A glutamate on one helix of the transcriptional regulator SlyA lies at the heart of the site considered here, where all three binding loops (CDRs) of a nanobody meet the target.

The target sequence is: MRTKINPDSFGFLISDIGRLSRGVFEREIEAAELPVTAAEARVLAHMARCGATRQHMLAESLGMTPMSLTGFLDRLEAAELIARTADPNDRRAKIASLTPRANDILSQIAQAGARVETIISEGLTPEQWQTFRATALTLRQNLSASRGATCKSEAAE

The starting nanobody is: QVQLVESGGGLVQPGGRLRLSCAASGFDLSLFNVQWYRQSPGTERELVAAIMAGGGTTDYGDSVKGRFTISRDNAKTTVYLEMNSLKPEDTATYYCSASAFLFEYWGRGTQVTVSS

A model of the two together, with the target as the first chain:
Amino acid sequence: MRTKINPDSFGFLISDIGRLSRGVFEREIEAAELPVTAAEARVLAHMARCGATRQHMLAESLGMTPMSLTGFLDRLEAAELIARTADPNDRRAKIASLTPRANDILSQIAQAGARVETIISEGLTPEQWQTFRATALTLRQNLSASRGATCKSEAAE
Amino acid sequence: QVQLVESGGGLVQPGGRLRLSCAASGFDLSLFNVQWYRQSPGTERELVAAIMAGGGTTDYGDSVKGRFTISRDNAKTTVYLEMNSLKPEDTATYYCSASAFLFEYWGRGTQVTVSS
Repeated sequence: MRTKINPDSFGFLISDIGRLSRGVFEREIEAAELPVTAAEARVLAHMARCGATRQHMLAESLGMTPMSLTGFLDRLEAAELIARTADPNDRRAKIASLTPRANDILSQIAQAGARVETIISEGLTPEQWQTFRATALTLRQNLSASRGATCKSEAAE
Repeated sequence: QVQLVESGGGLVQPGGRLRLSCAASGFDLSLFNVQWYRQSPGTERELVAAIMAGGGTTDYGDSVKGRFTISRDNAKTTVYLEMNSLKPEDTATYYCSASAFLFEYWGRGTQVTVSS
């Protein structure tokens, strides 16, 4: 008997949903014609999630190399959407944070996000959608107990 | 700044009716999934009703099924909660929320008081 890959296994479904939802998000951001690229919008949204954070932690949580992240942060700082300051306790570290100028762009990113959520949740009831979210939170909690968490690991324990 | 605004609360006798409205300043609410929650002092916030964007599928908490109706206006810019056959236990602050993929917005709430 030959072992066969299940294309609809949990592992593939989760990976596919993550990749596909990012693709939809990027297309919606591009269609909105904002003064940031889709990748920059993703970085800004992630920074809003994390708050002021060291650059290396931000790169790790975004799944980027430090060099790639630095390029994004340089452009966002030039646009005055973020600020970077040296960490007084670690001279090799910089802390990146959003500026108030980012608020308007984040609001526009949120409206693009509403379109994404509508696409993803097509055909679902509110109960099904909320049940999926509650389940996903439990899965993430289980995974965080065995590995590192997101950038704001457990403010809400 | 984007903000949700609830209106239509007030004092009403048992058996009465009210209609709450939820509108947004600064964005098009028709794109969003919208929920009504309520909370009495000393209790947890309770989901009352929800309406999905797009097709407009709805759902309700068990305690309000058959009495409350969530809907959107024709332009889908305003979301309503029609409350009929009100009971004293419906007394609460009612909040609307709008969810977007990475963000969630909340109104400041409107008070509904049901008492004789």

The structures and all effects on binding come from computer prediction, and none has been measured. Residues are numbered sequentially along each chain, without an antibody numbering scheme.

That glutamate is target Glu117, which hydrogen-bonds to binder Asn33, Ser99 and the backbone of Phe101. CDR1 lies along target Gln111 to Thr118, CDR2 covers Thr125, Pro126 and Trp129, and CDR3 reaches across to Ser21 and Phe25. Each design is built on and compared with the working design, meaning the best so far, which is initially the starting nanobody.

The p.Phe101Tyr mutant, altered in CDR3, should bind the target more avidly than the working design. The phenylalanine sits among target Ser21, Phe25, Gly113, Val116 and Ile120. Tyrosine keeps these contacts and adds hydrogen bonds to Ser21 and the backbone of Ser21 and Arg22. The pocket thus appears to suit an aromatic ring with a polar tip. This becomes the working design.

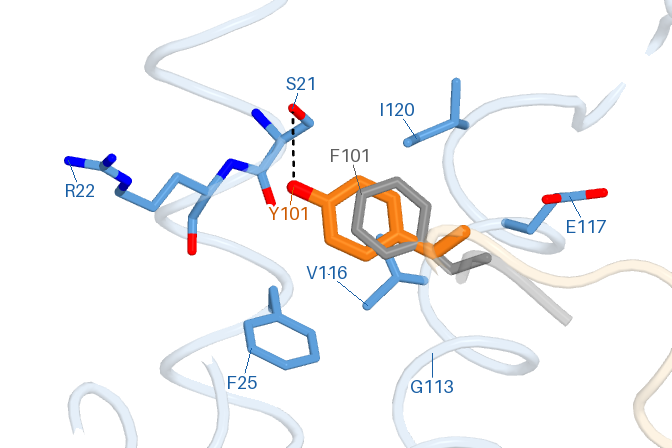
The p.Phe101Tyr replacement, old side chain gray and new orange, with target residues including Ser21, Arg22 and Phe25 in blue. In every panel, a dashed line is a polar contact in that particular model; some don't hold up in repeat predictions, and the text doesn't count them.

For the binder carrying p.Phe32Tyr in CDR1, predicted association is disfavored relative to the working design. Phenylalanine rests against target Ala110, Gln111 and Ala114, whereas tyrosine retains only Ala114, and the binder also lets go of Ser107 and Ala45. A hydroxyl needs room and a partner, and here it probably finds neither. Phe32 stays.

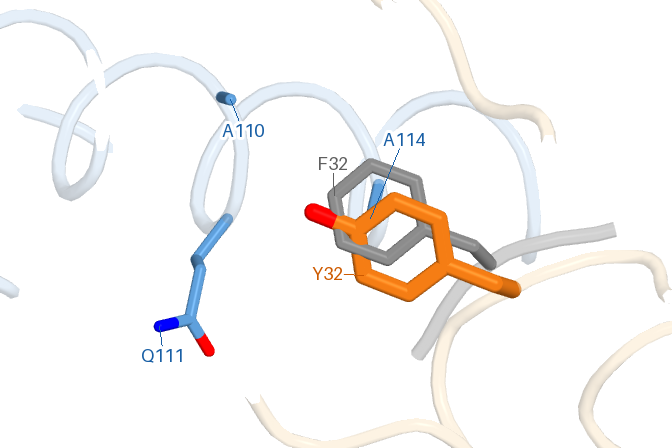
Binder p.Phe32Tyr beside target Ala110, Gln111 and Ala114.

In terms of binding, p.Asp28Gln in CDR1 presumably leaves the binder on par with the working design. Both residues hydrogen-bond to target Gln111 through their backbone, which may explain why removing the charge matters little. The replacement is not kept.

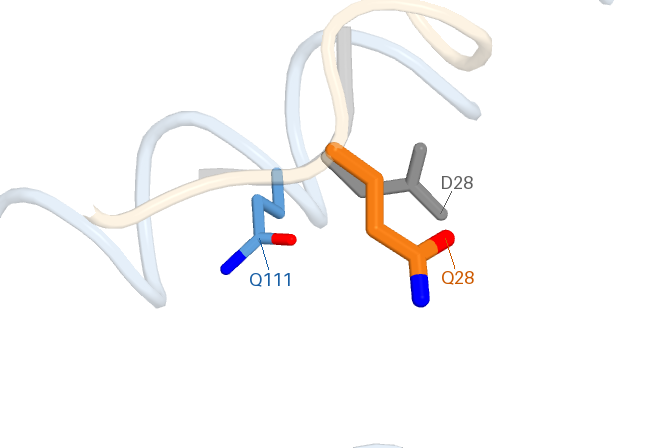
Binder p.Asp28Gln with target Gln111.

The p.Phe27Leu mutant, also in CDR1, should bind about as well as the working design. Leucine leans on target Gln111 as phenylalanine does, suggesting that this contact needs no aromatic ring. The working design is unchanged.

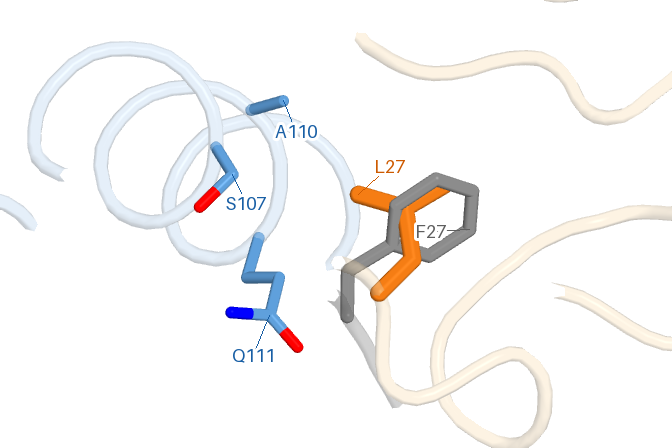
Binder p.Phe27Leu near target Ser107, Ala110 and Gln111.

With p.Ser99Leu + p.Leu102Ile in CDR3, association is predicted to be less favorable than for the working design. Leu99 cannot supply serine's hydrogen bond to target Glu117 and only grazes that residue and Arg133. Ile102 trades target Phe25 for Ala45. Either loss could be responsible, and both replacements are dropped.

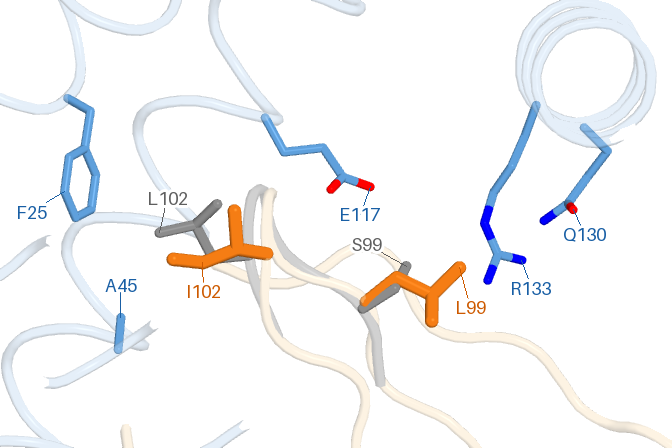
Binder p.Ser99Leu + p.Leu102Ile with target Phe25, Ala45, Glu117 and Arg133.

The CDR2 replacement p.Gly55Arg presumably makes the binder superior to the working design. Glycine has no lasting contact, while the long, positive arginine forms a salt bridge with Glu122 in a target loop. Binder Ala100 also settles against target Gly113. The new charge pair is the likely benefit, and Arg55 joins the working design.

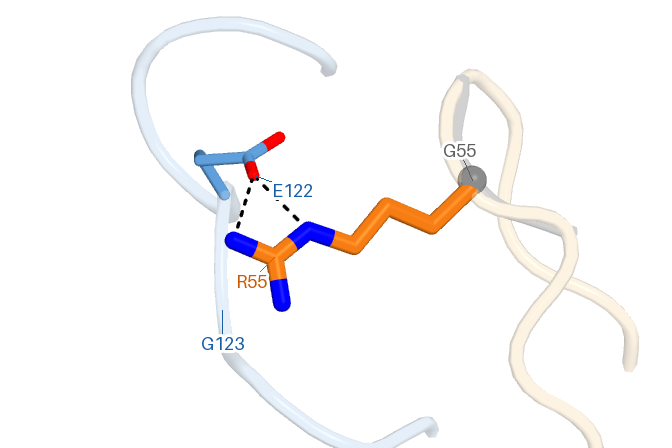
Binder p.Gly55Arg with target Glu122 and Gly123.

The p.Thr57Asn mutant in CDR2 should bind much as the working design does. Threonine touches target Pro126; asparagine instead lies against Leu124 and Thr125 and hydrogen-bonds to the backbone of Gly123 and Leu124. Elsewhere, binder Leu31 gains target Arg115, while Val2, Phe27 and Phe32 lose contacts. Gains and losses seem to cancel, and Thr57 stays.

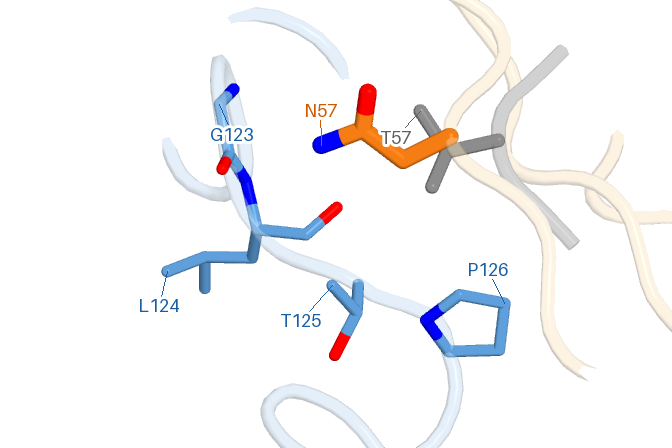
Binder p.Thr57Asn along the target loop from Gly123 to Pro126.

For the binder carrying p.Tyr105Thr in CDR3, modelled association is disfavored relative to the working design. Tyrosine covers target Ala110, but threonine makes no stable contact, probably because it is too short. Binder Ala100 also leaves target Gly113. Tyr105 is retained.

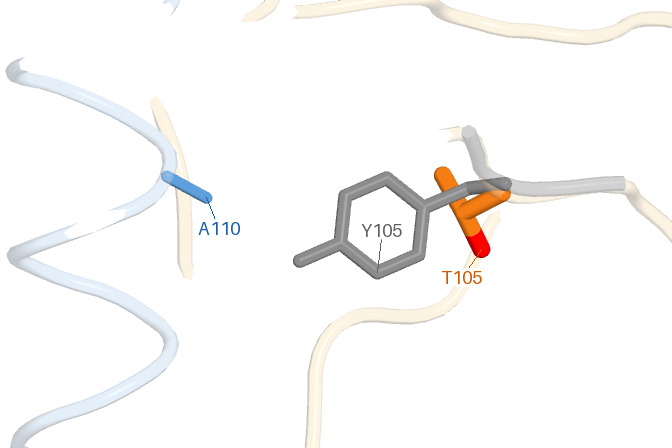
Binder p.Tyr105Thr with target Ala110.

In CDR3, p.Ala100Ser presumably puts the binder level with the working design. Alanine fits against target Gly113 and Ala114, with a backbone hydrogen bond to Glu117. Serine keeps only the Ala114 contact but hydrogen-bonds to the backbone of Ala110 and Ala114. This looks like an even exchange between small residues, and it is not adopted.

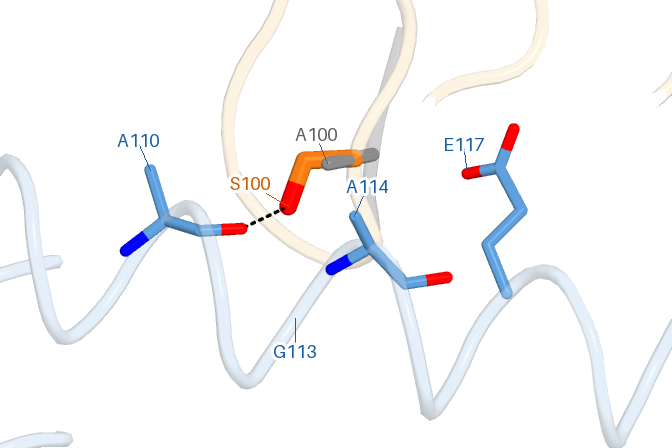
Binder p.Ala100Ser with target Ala110, Gly113, Ala114 and Glu117.

The p.Gly26Asp + p.Gly54Tyr mutant should bind less avidly than the working design. In CDR1, Asp26 loses glycine's backbone hydrogen bond to target Ser107. In CDR2, Tyr54 lies against target Thr118 and Glu122, where glycine merely brushes Thr118. Binder Leu31 gains a backbone bond to Thr118, but other CDR1 contacts with Ala110 and Gln111 disappear. A disturbed CDR1 may outweigh the gains, although the two effects cannot be separated. Neither replacement is kept.

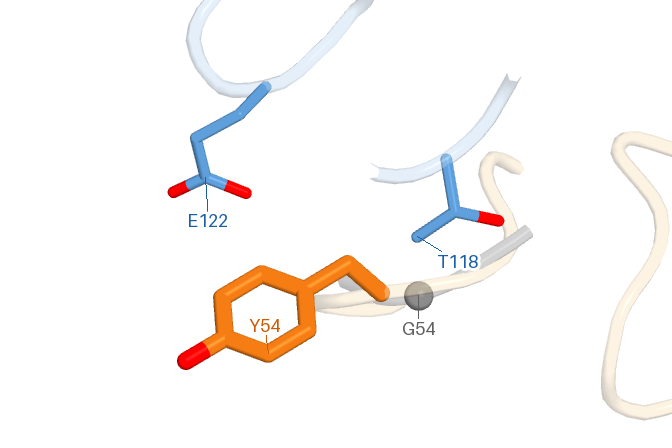
Binder p.Gly54Tyr with target Thr118 and Glu122.

With p.Asp59Trp in CDR2, predicted association is on par with the working design. Aspartate touches target Pro126 and bonds to the backbone of Glu127, but sits near that residue's negative charge. Tryptophan removes the like-charge pairing, contacts both residues and hydrogen-bonds to Glu127. These contacts do not explain why nothing is gained. Asp59 remains.

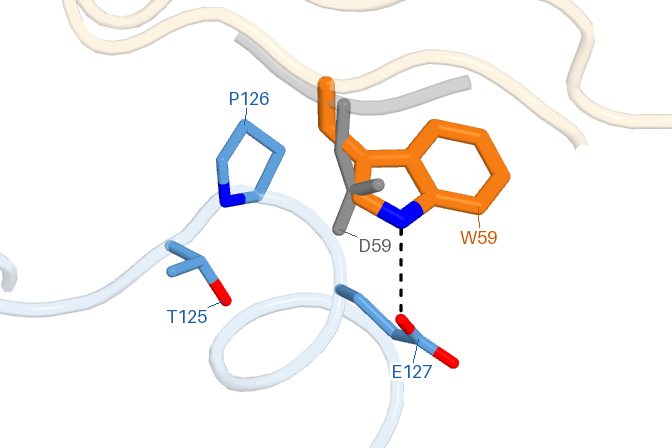
Binder p.Asp59Trp with target Thr125, Pro126 and Glu127.

The pair p.Gly26Asn + p.Ala53Tyr presumably makes the binder inferior to the working design. In CDR2, Tyr53 makes fuller contact with target Thr118 than alanine does. In CDR1, Asn26 loses the backbone bond to target Ser107, while binder Val2 leaves Ser107 and Asp28 loses its bond to Gln111. Glycine permits backbone shapes that other residues resist, so position 26 is again a suspect, though never changed alone. The pair is dropped.

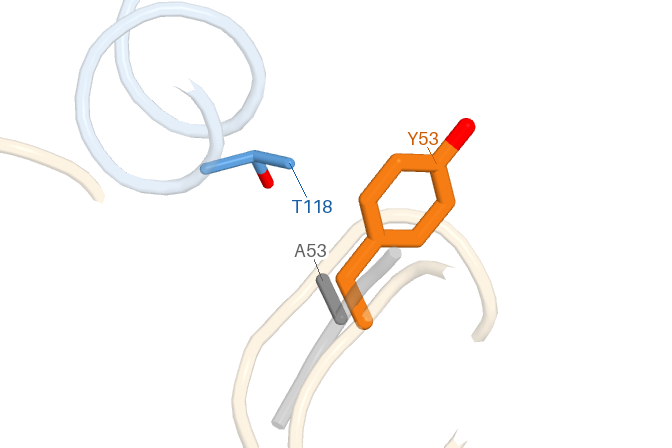
Binder p.Ala53Tyr with target Thr118.

The p.Thr57Ser mutant in CDR2 should bind less tightly than the working design. Serine gains a hydrogen bond to the backbone of target Leu124 but gives up Pro126, and binder Ala100 loses target Gly113. Asparagine also gives up Pro126, yet finds other surface to lie against; serine may be too small to compensate. Thr57 stays.

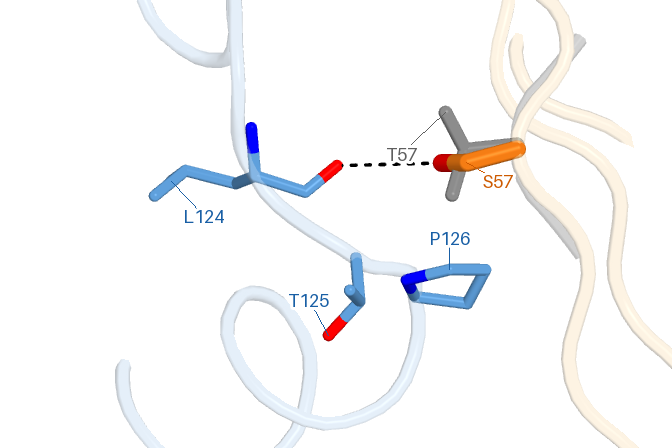
Binder p.Thr57Ser with target Leu124, Thr125 and Pro126.

For the binder carrying p.Phe27Ile + p.Leu31Asp in CDR1, predicted association is favored over the working design. Ile27 only skims target Ser107 and Gln111, loosening phenylalanine's contact with the latter. Where Leu31 simply touches Gln111, Asp31 hydrogen-bonds to it, forms a salt bridge with Arg115 and makes a backbone bond to Thr118. Matching this polar, positive patch plausibly explains the gain, but neither replacement is tested alone. Both enter the working design.

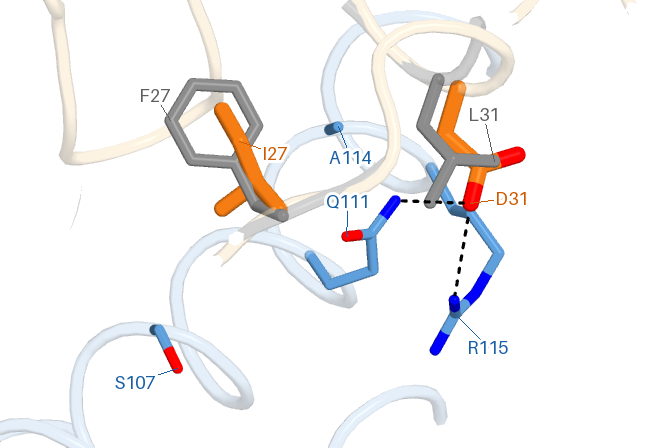
Binder p.Phe27Ile + p.Leu31Asp with target Ser107, Gln111, Ala114 and Arg115.

In terms of binding, p.Asp28Tyr in CDR1 presumably leaves the binder below the working design. Tyrosine keeps the backbone bond to target Gln111 and adds contact with that residue. However, binder Asp31 loses its salt bridge to Arg115, and Ser99 and Asp59 lose their bonds to Glu117 and Glu127. Since glutamine is tolerated, the ring's bulk is a likelier cause than the missing charge. Asp28 stays.

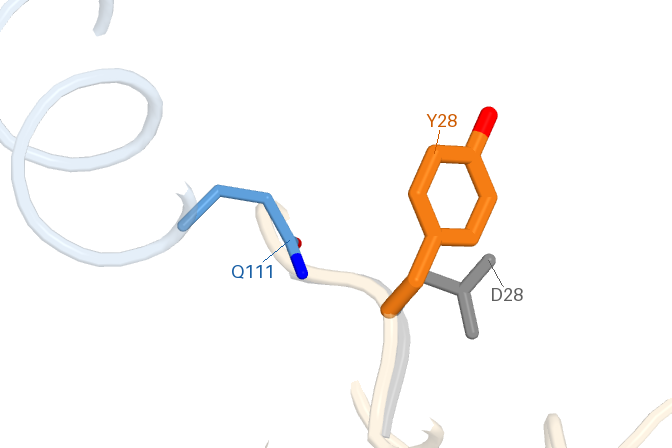
Binder p.Asp28Tyr with target Gln111.

The p.Tyr101Leu mutant in CDR3 should bind far less avidly than the working design. Leucine retains target Gly113, Val116 and the backbone bonds to Gly113 and Glu117, but no longer reaches Ser21, Arg22, Phe25 or Ile120. Binder Ser99 and Ala100 also lose contacts, while CDR2 gains some at target Leu124 and Thr125. Hydrophobicity alone seems insufficient for a pocket that the longer ring fills. Tyr101 stays.

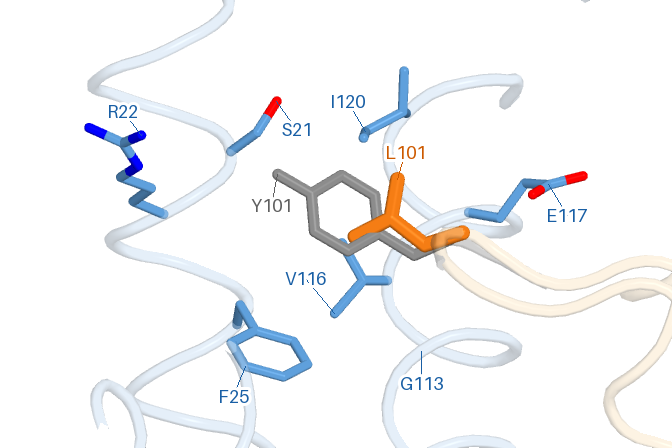
Binder p.Tyr101Leu among target Ser21, Arg22, Phe25, Val116 and Ile120.

With p.Asp28Tyr + p.Tyr101Leu, in CDR1 and CDR3, modelled association is strongly disfavored relative to the working design. Tyr28 merely preserves the backbone bond to target Gln111. Leu101 again falls short of Ser21, Arg22, Phe25 and Ile120, and now also loses the backbone bond to Gly113. Given each replacement's result alone, Leu101 probably accounts for most of the decline. Neither is kept.

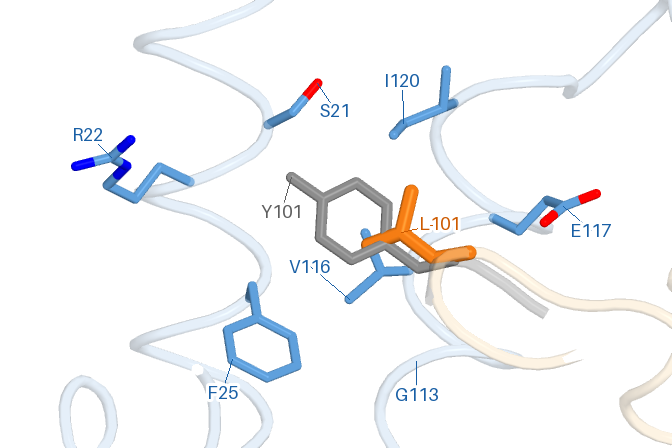
The p.Tyr101Leu replacement in the double mutant, with target Ser21, Phe25, Gly113 and Ile120.

The pair p.Asp28Tyr + p.Ala53Gly presumably makes the binder inferior to the working design. Tyr28 in CDR1 again adds contact with target Gln111, while Gly53 in CDR2 largely gives up alanine's contact with Thr118. Despite small gains at target Ser21 and Thr125, CDR3 loses its hold on Gly113 and the Ser99 bond to Glu117. Tyr28 is unfavorable by itself, so the share due to Gly53 is unclear. Both are dropped.

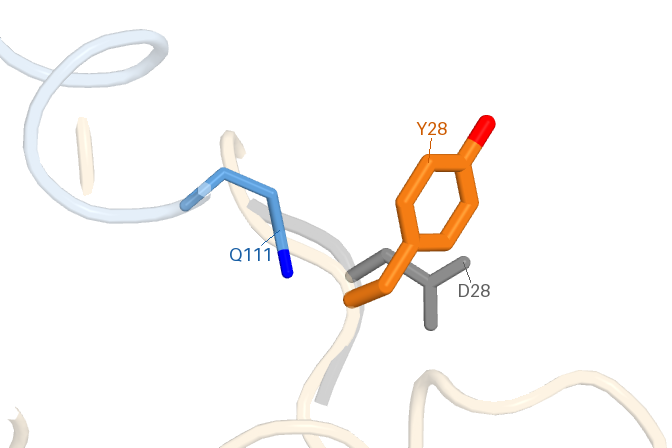
The p.Asp28Tyr replacement in the double mutant, with target Gln111.

The best design overall carries p.Phe27Ile + p.Leu31Asp + p.Gly55Arg + p.Phe101Tyr. It is predicted to bind far better than the starting nanobody, with moderate confidence in the modelled interface.

Its sequence is: QVQLVESGGGLVQPGGRLRLSCAASGIDLSDFNVQWYRQSPGTERELVAAIMAGRGTTDYGDSVKGRFTISRDNAKTTVYLEMNSLKPEDTATYYCSASAYLFEYWGRGTQVTVSS

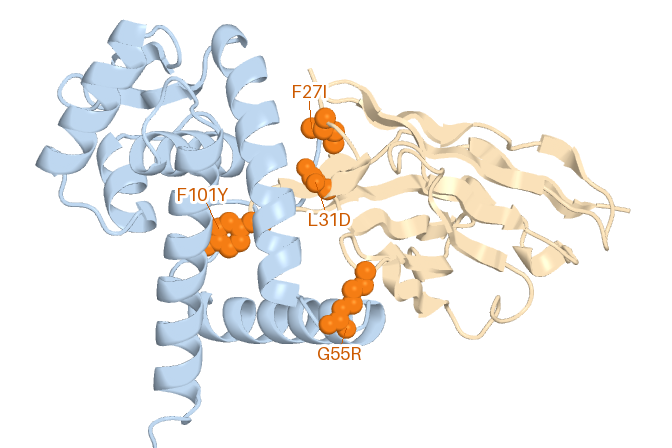
The whole final complex, with the target pale blue, the binder pale orange and side chains that differ from the start as orange spheres.

Above all, the predictions favor an aromatic residue at binder position 101, with tyrosine best among those tried, filling the pocket by target Phe25 and Ile120 and bonding to Ser21 and Arg22. They favor complementary charges around it: Arg55 opposite target Glu122 and, on evidence from a paired replacement, Asp31 opposite Arg115. The final model also pairs binder Glu104 with target Arg133, an untested contact. Binder Asn33 and Ser99 supply polar partners for target Glu117, Phe32 and Tyr105 cover Ala110, and Leu102 meets Phe25.

Binder positions 27, 59 and 100 appear to allow some variation, and position 57 accepts threonine or asparagine. The predictions discourage leucine at 101, tyrosine at 28 or 32, threonine at 105 and serine at 57. Less certainly, they favor leaving Gly26, Ser99 and Leu102 alone. A new local contact seems to help only when the rest of the interface stays in place.